# Designing an antibody against Q0ATU2

A phenylalanine sits on a helix of the target, UniProt protein Q0ATU2, its nonpolar ring flanked by charged neighbors. What should an antibody offer such a mixed surface?

Target sequence: MLDKKARIRTSREYRNVFEKGKRLSGRFLIIYYVENALDNNRFGFITNKKIGMAVIRNRIKRQLRAIVREYQGQVKNKHDIVLVARAGIGKSSFEGMEKDYIAIMKKAGLFARNANKID

Starting heavy and light variable domains: VH: QVQLVQSGAEVKKPGSSVKVSCKASGYTFTSYYMHWVRQAPGQGLEWIGYINPSTGYTRYNQKFKDKATITADESTNTAYMELSSLRSEDTAVYYCARGDEWYSDFDYWGQGTLVTVSS VL: DIQMTQSPSTLSASVGDRVTITCSASSDISYMHWYQQKPGKAPKLLIYDASYLESGVPARFSGSGSGTEFTLTISSLQPDDFATYYCQQYNSYPLTFGQGTKVEVK

Predicted starting complex, target first:
Amino acid sequence: MLDKKARIRTSREYRNVFEKGKRLSGRFLIIYYVENALDNNRFGFITNKKIGMAVIRNRIKRQLRAIVREYQGQVKNKHDIVLVARAGIGKSSFEGMEKDYIAIMKKAGLFARNANKID
Amino acid sequence: QVQLVQSGAEVKKPGSSVKVSCKASGYTFTSYYMHWVRQAPGQGLEWIGYINPSTGYTRYNQKFKDKATITADESTNTAYMELSSLRSEDTAVYYCARGDEWYSDFDYWGQGTLVTVSS
Amino acid sequence: DIQMTQSPSTLSASVGDRVTITCSASSDISYMHWYQQKPGKAPKLLIYDASYLESGVPARFSGSGSGTEFTLTISSLQPDDFATYYCQQYNSYPLTFGQGTKVEVK
């Protein structure tokens, strides 16, 4: 479970990342990211009606939070990062989501150099 | 049901301006971005820009940043696009289209507004 | 800017034909959308994220591809399918469309 300090919480905080941040698309995920003025990273998770019913969307959010928690120690600090679930994510495996997350974060340059040894 | 209704066709002289309206109904206006797309006679589709109605934030295709001004009025659920310094090459059908703020998939479009610029 | 290039620009076909339209991106975009447009009408979202049918779209339409190369297929062309088709990327701004592929009666 992500610490409360590591969560994007308000609509205004989400809007800031969407409007000022960079965007990269993967197979199952889109990330938006921007530097923040804090000492830590914050993560947000977006699912909408195109993903599916609320039960499916909540399951996807829990899986994405677990993936982010696994690798959060390797993410460069001072970033707000929003993960947006693409429409097809409901049919992906946990491993598929995980691989996609790693690939996107590497492409964005958001993993620290030691993270280059993650498969 | 989601509906986007645009203002009627306009015939304008070069050098003048026009303001096209797009009234939204059937959904929460501030939950989606409103995009503008043009189509010159016999030509393809060209993205002009968008507005986030909840914040007023706009983004423009650089090609149109000195031509188009996009606004929204949350109280009337209406988006506007003003075209300035009209020239004959601005003759086109102008569409408003609703886009998911993440996917930019235009699932509902206005009927289009023909703007004709002739001397 | 990411350029989207469709092929062919015009395609002549008969009812019952299998129709294939391609869209190439100038850089890796992962996925994209397809639209159908009939004369005098607004475009209609057909397929989103390369392969998912929008609600109400007939099953004879399908899409595939990822990265830079994408295909729209109509398995058995119907009279209602004569139209112009556009691809659209959403990976970066400005959002861009392909130039269109007109599918017309042979």
């Amino acid at each position: 479970m992500l610490d409360k300090k590591a969560r994007i919480r308000t609509s205004r905080e989400y809007r800031n990342v969407f409007e000022k941040g960079k965007r990269l698309s993967g197979r199952f995920l889109i990330i938006y990211y921007v530097e923040n003025a804090l000492d830590n990273n914050r993560f947000g998770f977006i699912t909408n009606k195109k993903i599916g019913m609320a039960v499916i969307r909540n399951r996807i959010k829990r899986q994405l939070r677990a993936i982010v928690r696994e690798y959060q120690g390797q993410v460069k600090n001072k970033h707000d990062i929003v993960l947006v679930a693409r429409a097809g994510i409901g049919k992906s495996s946990f491993e598929g989501m995980e691989k996609d997350y790693i690939a996107i974060m590497k492409k964005a340059g958001l993993f620290a150099r030691n993270a280059n040894k993650i498969d | 049901q989601v509906q986007l209704v645009q203002s009627g066709a306009e015939v304008k002289k070069p050098g003048s301006s026009v303001k096209v309206s797009c009234k939204a109904s059937g959904y929460t206006f501030t939950s989606y971005y409103m995009h503008w797309v043009r189509q010159a006679p016999g030509q393809g589709l060209e993205w002009i820009g968008y507005i986030n109605p909840s914040t007023g934030y706009t983004r423009y295709n650089q090609k149109f940043k000195d031509k188009a001004t996009i606004t929204a009025d949350e109280s009337t659920n209406t988006a506007y696009m003003e075209l300035s310094s009209l020239r004959s090459e601005d003759t086109a059908v102008y569409y408003c289209a609703r886009g998911d703020e993440w996917y930019s998939d235009f699932d509902y479009w206005g009927q289009g507004t023909l703007v004709t610029v002739s001397s | 800017d990411i350029q989207m290039t469709q092929s062919p620009s015009t395609l002549s076909a008969s009812v019952g034909d299998r129709v294939t339209i391609t869209c190439s991106a100038s850089s890796d975009i992962s996925y994209m959308h397809w639209y159908q447009q009939k004369p005098g009408k607004a475009p209609k979202l057909l397929i989103y994220d390369a392969s998912y049918l929008e609600s109400g779209v007939p099953a004879r339409f399908s899409g595939s591809g990822s990265g830079t190369e994408f295909t729209l297929t109509i398995s058995s062309l119907q009279p209602d399918d004569f139209a112009t088709y556009y691809c659209q990327q959403y990976n970066s701004y400005p959002l861009t469309f392909g130039q269109g592929t007109k599918v017309e009666v042979k």

All structures and outcomes here come from computation, not measurement. Numbering is sequential along each chain; antibody residues are marked heavy or light, and all others are the target's. Each trial modifies the template, the best design so far. The starting design has no reliably predicted binding pose.

1. Do serine in place of light Asp28 and aspartate in place of light Asn91 make a better binder? No, the prediction is equally poor. Moving a negative charge between light-chain loops yields no dependable pose, so there are no contacts to interpret.

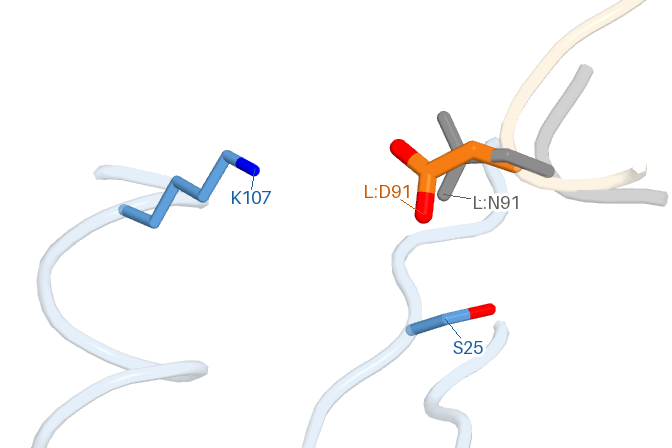
Aspartate in place of light Asn91, with the old side chain gray, the new one orange, and target Ser25 and Lys107 blue. These views use one predicted model apiece and draw its polar contacts as dashes; some don't hold up in repeat predictions, and the text doesn't count them.

2. Is binding worse or better with asparagine in place of heavy Tyr57, valine in place of heavy Trp102 and glutamate in place of light Tyr93? Neither; predicted binding stays just as poor. Exchanging three aromatic side chains for smaller ones leaves the pose unresolved.

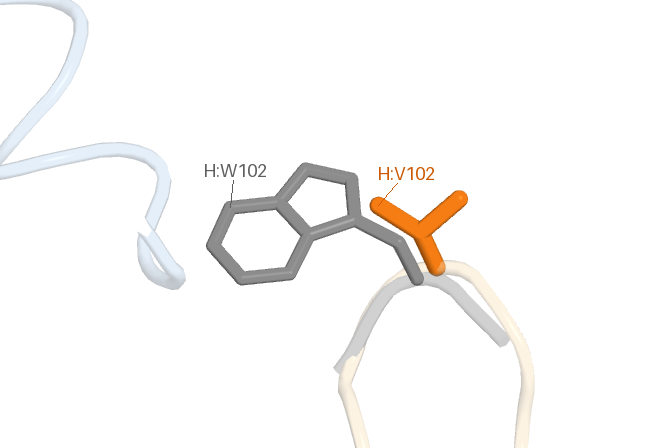
Valine in place of heavy Trp102, with the old binder laid onto the new pose.

3. What follows from serine in place of light Asp28 and glycine in place of light Ser30? Predicted binding is unchanged. Trimming the first light-chain loop settles no pose, and the starting design remains the template.

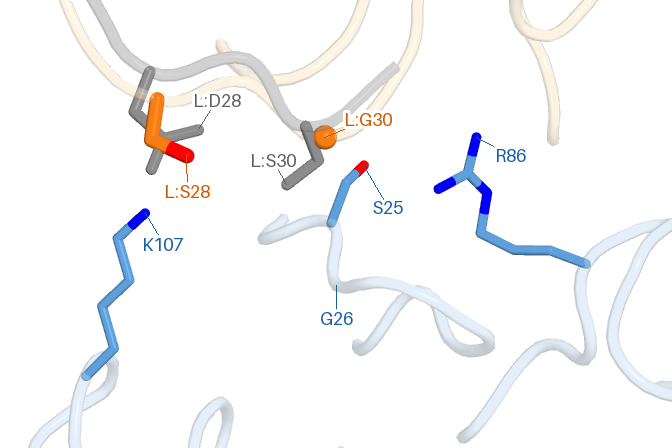
Serine in place of light Asp28 and glycine in place of light Ser30, with target Ser25, Gly26, Arg86 and Lys107.

4. Do tyrosine in place of heavy Asp105, aspartate in place of light Asn91 and tryptophan in place of light Tyr93 weaken or strengthen the association? They greatly strengthen it in the model, and this becomes the template. A credible pose appears: heavy Tyr105 hydrogen-bonds to Asn48 and lies against Lys50, light Asp91 forms a salt bridge with Arg23, and light Trp93 rests on the helical phenylalanine, Phe18. Each pairing makes chemical sense, but none can take sole credit, and light Asp91 is not enough in trial 1.

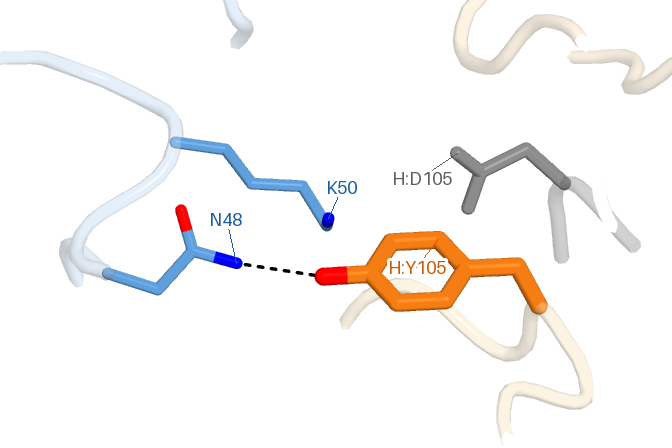
Tyrosine in place of heavy Asp105, with target Asn48 and Lys50.

5. Is the binder worse than the template with threonine in place of heavy Tyr57 and tyrosine in place of light Trp93? Yes, it is predicted to bind worse, so the template stays. Heavy Tyr57 lies against Glu19 and Lys20, whereas threonine reaches only Glu19. Light Tyr93 merely grazes Phe18, where tryptophan packs. Either loss of packing could be responsible.

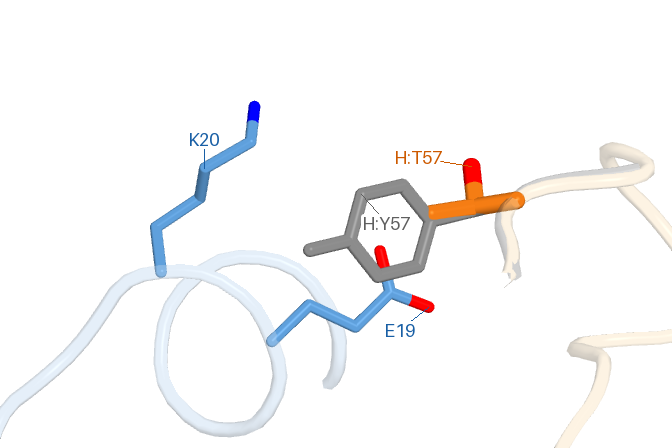
Threonine in place of heavy Tyr57, with target Glu19 and Lys20.

6. Do phenylalanine in place of heavy Tyr57, threonine in place of heavy Gly99 and aspartate in place of light Ser92 improve on the template? No, the predictions are on par, and none is kept. The latter two positions make no lasting target contact before or after. Heavy Phe57 keeps Glu19 and loses Lys20, suggesting that the Lys20 contact is dispensable, although new packing elsewhere on Arg15, Phe18 and Gly88 may compensate.

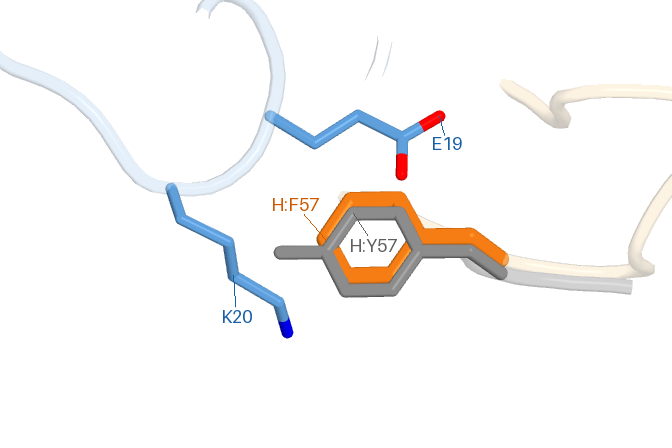
Phenylalanine in place of heavy Tyr57, with target Glu19 and Lys20.

7. Is binding worse or better with valine in place of heavy Tyr108? Neither; it is computed to be about the same, and the template stands. Neither side chain steadily touches the target, which may explain the tolerance. Contacts gained elsewhere with Arg15, Phe18 and Arg23 bring no evident benefit.

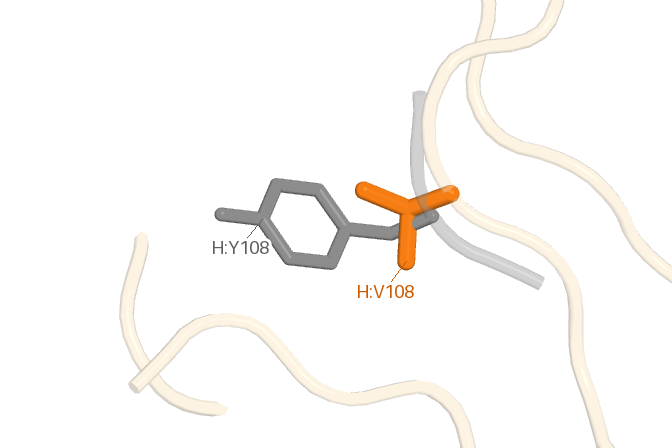
Valine in place of heavy Tyr108.

8. What happens with arginine in place of light Ser30 and leucine in place of light Asp49? Predicted binding becomes far weaker, and both substitutions are dropped. In the template, light Ser30 hydrogen-bonds to Ser25 and, through its backbone, to Arg86, while light Asp49 forms a salt bridge with Arg86. The variant has no trustworthy pose. Removing an acid and adding a positive charge near Arg86 plausibly turns attraction into repulsion, though the two effects cannot be separated.

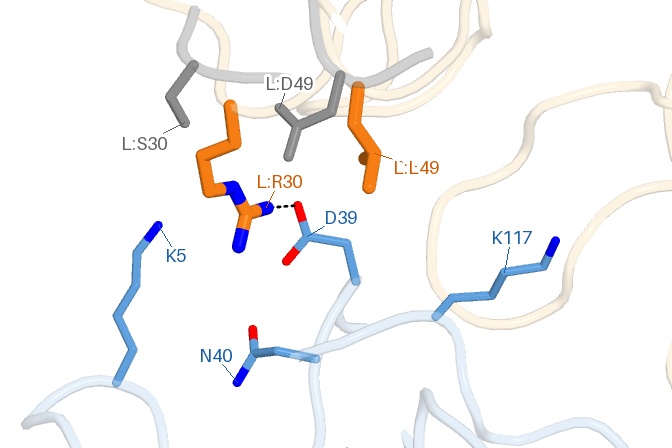
Arginine in place of light Ser30 and leucine in place of light Asp49, with the old binder laid onto the new pose and target Lys5, Asp39, Asn40 and Lys117 drawn.

9. Do asparagine in place of heavy Tyr32, methionine in place of heavy Phe106, valine in place of heavy Tyr108 and glycine in place of light Ser30 weaken or strengthen the association? They do neither in the model, so the template holds. Heavy position 32 only brushes Arg15 either way, and the other two heavy positions make no steady contact. Light Gly30 gives up the bonds to Ser25 and Arg86, while light Tyr31 shifts from Ile30 to Arg27 and Arg86. The serine thus seems replaceable.

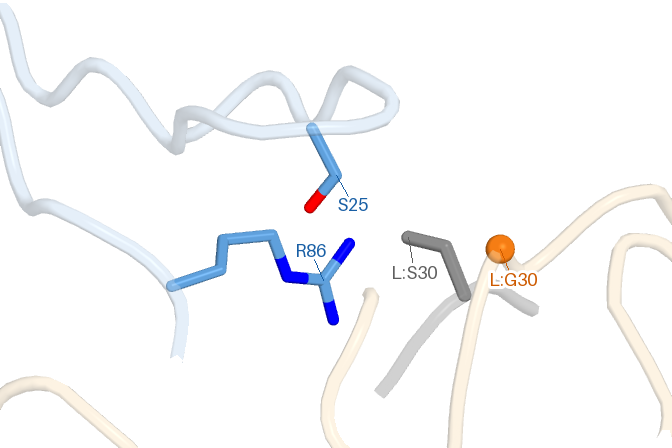
Glycine in place of light Ser30, with target Ser25 and Arg86.

10. Is the binder worse with glycine in place of light Ser30, phenylalanine in place of light Tyr90 and tyrosine in place of light Trp93? No, it is predicted to bind slightly better, and becomes the template. Light Tyr90 only skims Phe18, Arg23 and Tyr32, whereas phenylalanine packs against Arg23 and bonds to it through the backbone, as light Asp91 now does too. Light Gly30 loses Ser25 but retains the backbone bond to Arg86. Light Tyr93 makes only glancing contacts, so tryptophan appears unnecessary here, and suspicion for trial 5 shifts toward heavy Thr57.

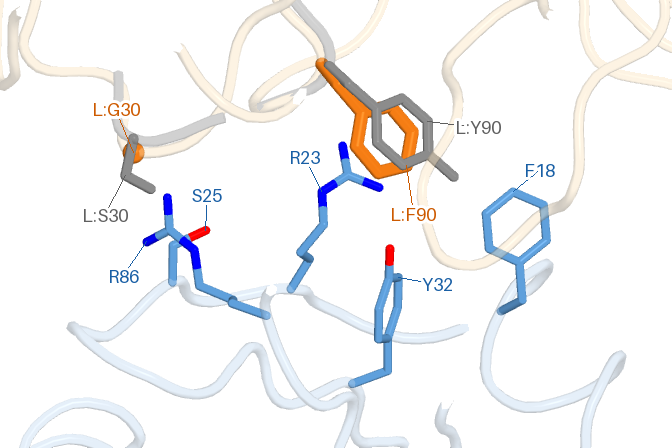
Phenylalanine in place of light Tyr90 and glycine in place of light Ser30, with target Phe18, Arg23, Ser25, Tyr32 and Arg86.

11. Do asparagine in place of heavy Ser31, glutamate in place of heavy Ser54 and serine in place of light Asp28 make a better binder? No, modelled binding is comparable, and none is carried forward. Heavy position 31 keeps its backbone bond to Arg15, and light position 28 has no stable contact either way. Heavy Glu54 turns a faint touch on Arg15 into a salt bridge, but the backbone bonds from light Phe90 and light Asp91 to Arg23 disappear, perhaps cancelling the gain.

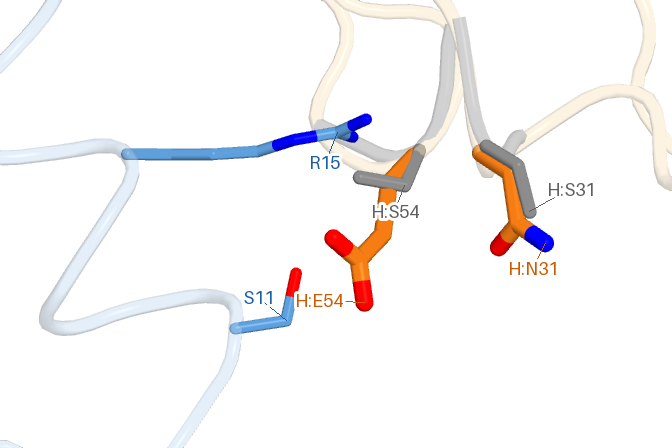
Asparagine in place of heavy Ser31 and glutamate in place of heavy Ser54, with target Ser11 and Arg15.

12. Is binding worse or better with valine in place of heavy Tyr108 and tyrosine in place of light Phe90? Worse, by prediction, so the template stays. The valine again makes no steady contact and is neutral alone in trial 7, which implicates light Tyr90. That tyrosine keeps the Arg23 contacts and reaches Ile30, but light Tyr31 loses Ile30 and light Gly30 loses its bond to Arg86. The added hydroxyl may unsettle the neighboring loop, though new hydrogen bonds elsewhere to Asn48 and Arg86 leave this uncertain.

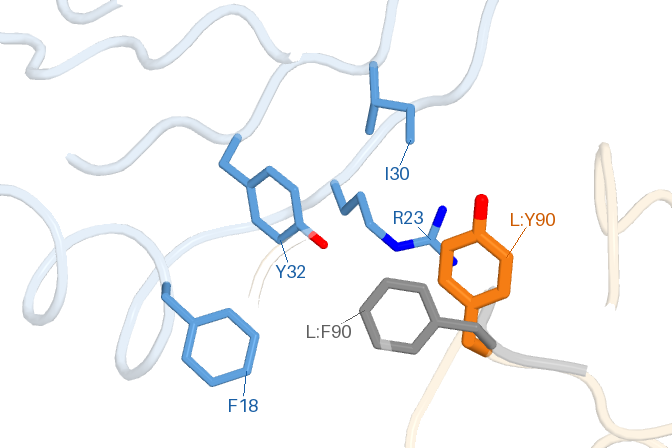
Tyrosine in place of light Phe90, with target Phe18, Arg23, Ile30 and Tyr32.

13. What consequence does glycine in place of heavy Ser104 have? Predicted binding becomes slightly stronger, and the substitution joins the template. Neither residue holds a target contact, but adjacent heavy Tyr103 gains packing against Ala85, and light Tyr31 against Arg86. Glycine's backbone freedom may let its neighbors settle more closely.

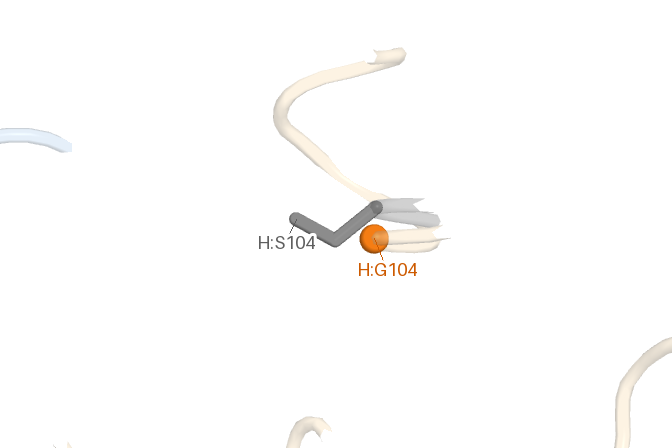
Glycine in place of heavy Ser104.

14. Does threonine in place of light Ala50 weaken or strengthen the association? It does neither in the prediction, and is not kept. Neither residue engages the target consistently. Neighboring light Asp49 gains contact with Ala87 while contacts elsewhere with Lys20, Arg23 and Ala85 lapse, apparently an even trade.

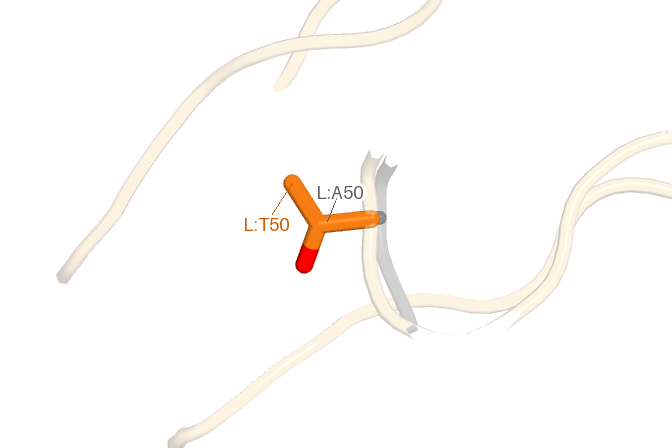
Threonine in place of light Ala50.

The best design is the template from trial 13, predicted to bind far better than the start. It differs from the start by heavy Gly104, heavy Tyr105, light Gly30, light Phe90 and light Asp91.

Final sequences: VH: QVQLVQSGAEVKKPGSSVKVSCKASGYTFTSYYMHWVRQAPGQGLEWIGYINPSTGYTRYNQKFKDKATITADESTNTAYMELSSLRSEDTAVYYCARGDEWYGYFDYWGQGTLVTVSS VL: DIQMTQSPSTLSASVGDRVTITCSASSDIGYMHWYQQKPGKAPKLLIYDASYLESGVPARFSGSGSGTEFTLTISSLQPDDFATYYCQQFDSYPLTFGQGTKVEVK

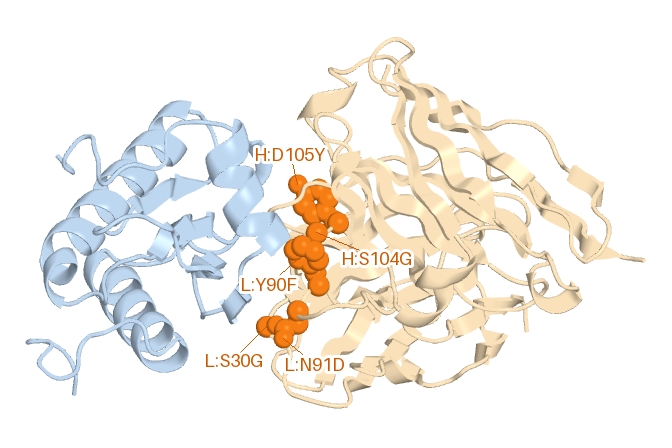
The whole final complex, with the target pale blue, the binder pale orange, and side chains that differ from the start as orange spheres.

What, then, does this target want? The predictions favor aromatic side chains over its nonpolar center. Heavy Trp102 lies against Tyr14, Phe18, Tyr32, Ile46, Val82 and Val84, heavy Tyr103 covers the adjoining strands, and heavy Tyr105 meets Asn48 and Lys50, with glycine slightly preferred to serine at heavy position 104. Heavy Tyr33, heavy Tyr50 and a ring at heavy position 57 line the helix around Phe18 and Glu19, while phenylalanine seems to suit light position 90, against Arg23.

Around that center, the predictions favor acids facing basic residues: heavy Glu101 with Arg15, light Asp49 with Arg86, light Glu54 with Lys50, and light Asp91 near Arg23, although its final bond is through the backbone. Many of these roles rest on modelled contacts alone, and an extra salt bridge need not help. The predictions argue against pairing arginine at light position 30 with loss of light Asp49 and, more tentatively, against threonine at heavy position 57 or tyrosine at light position 90.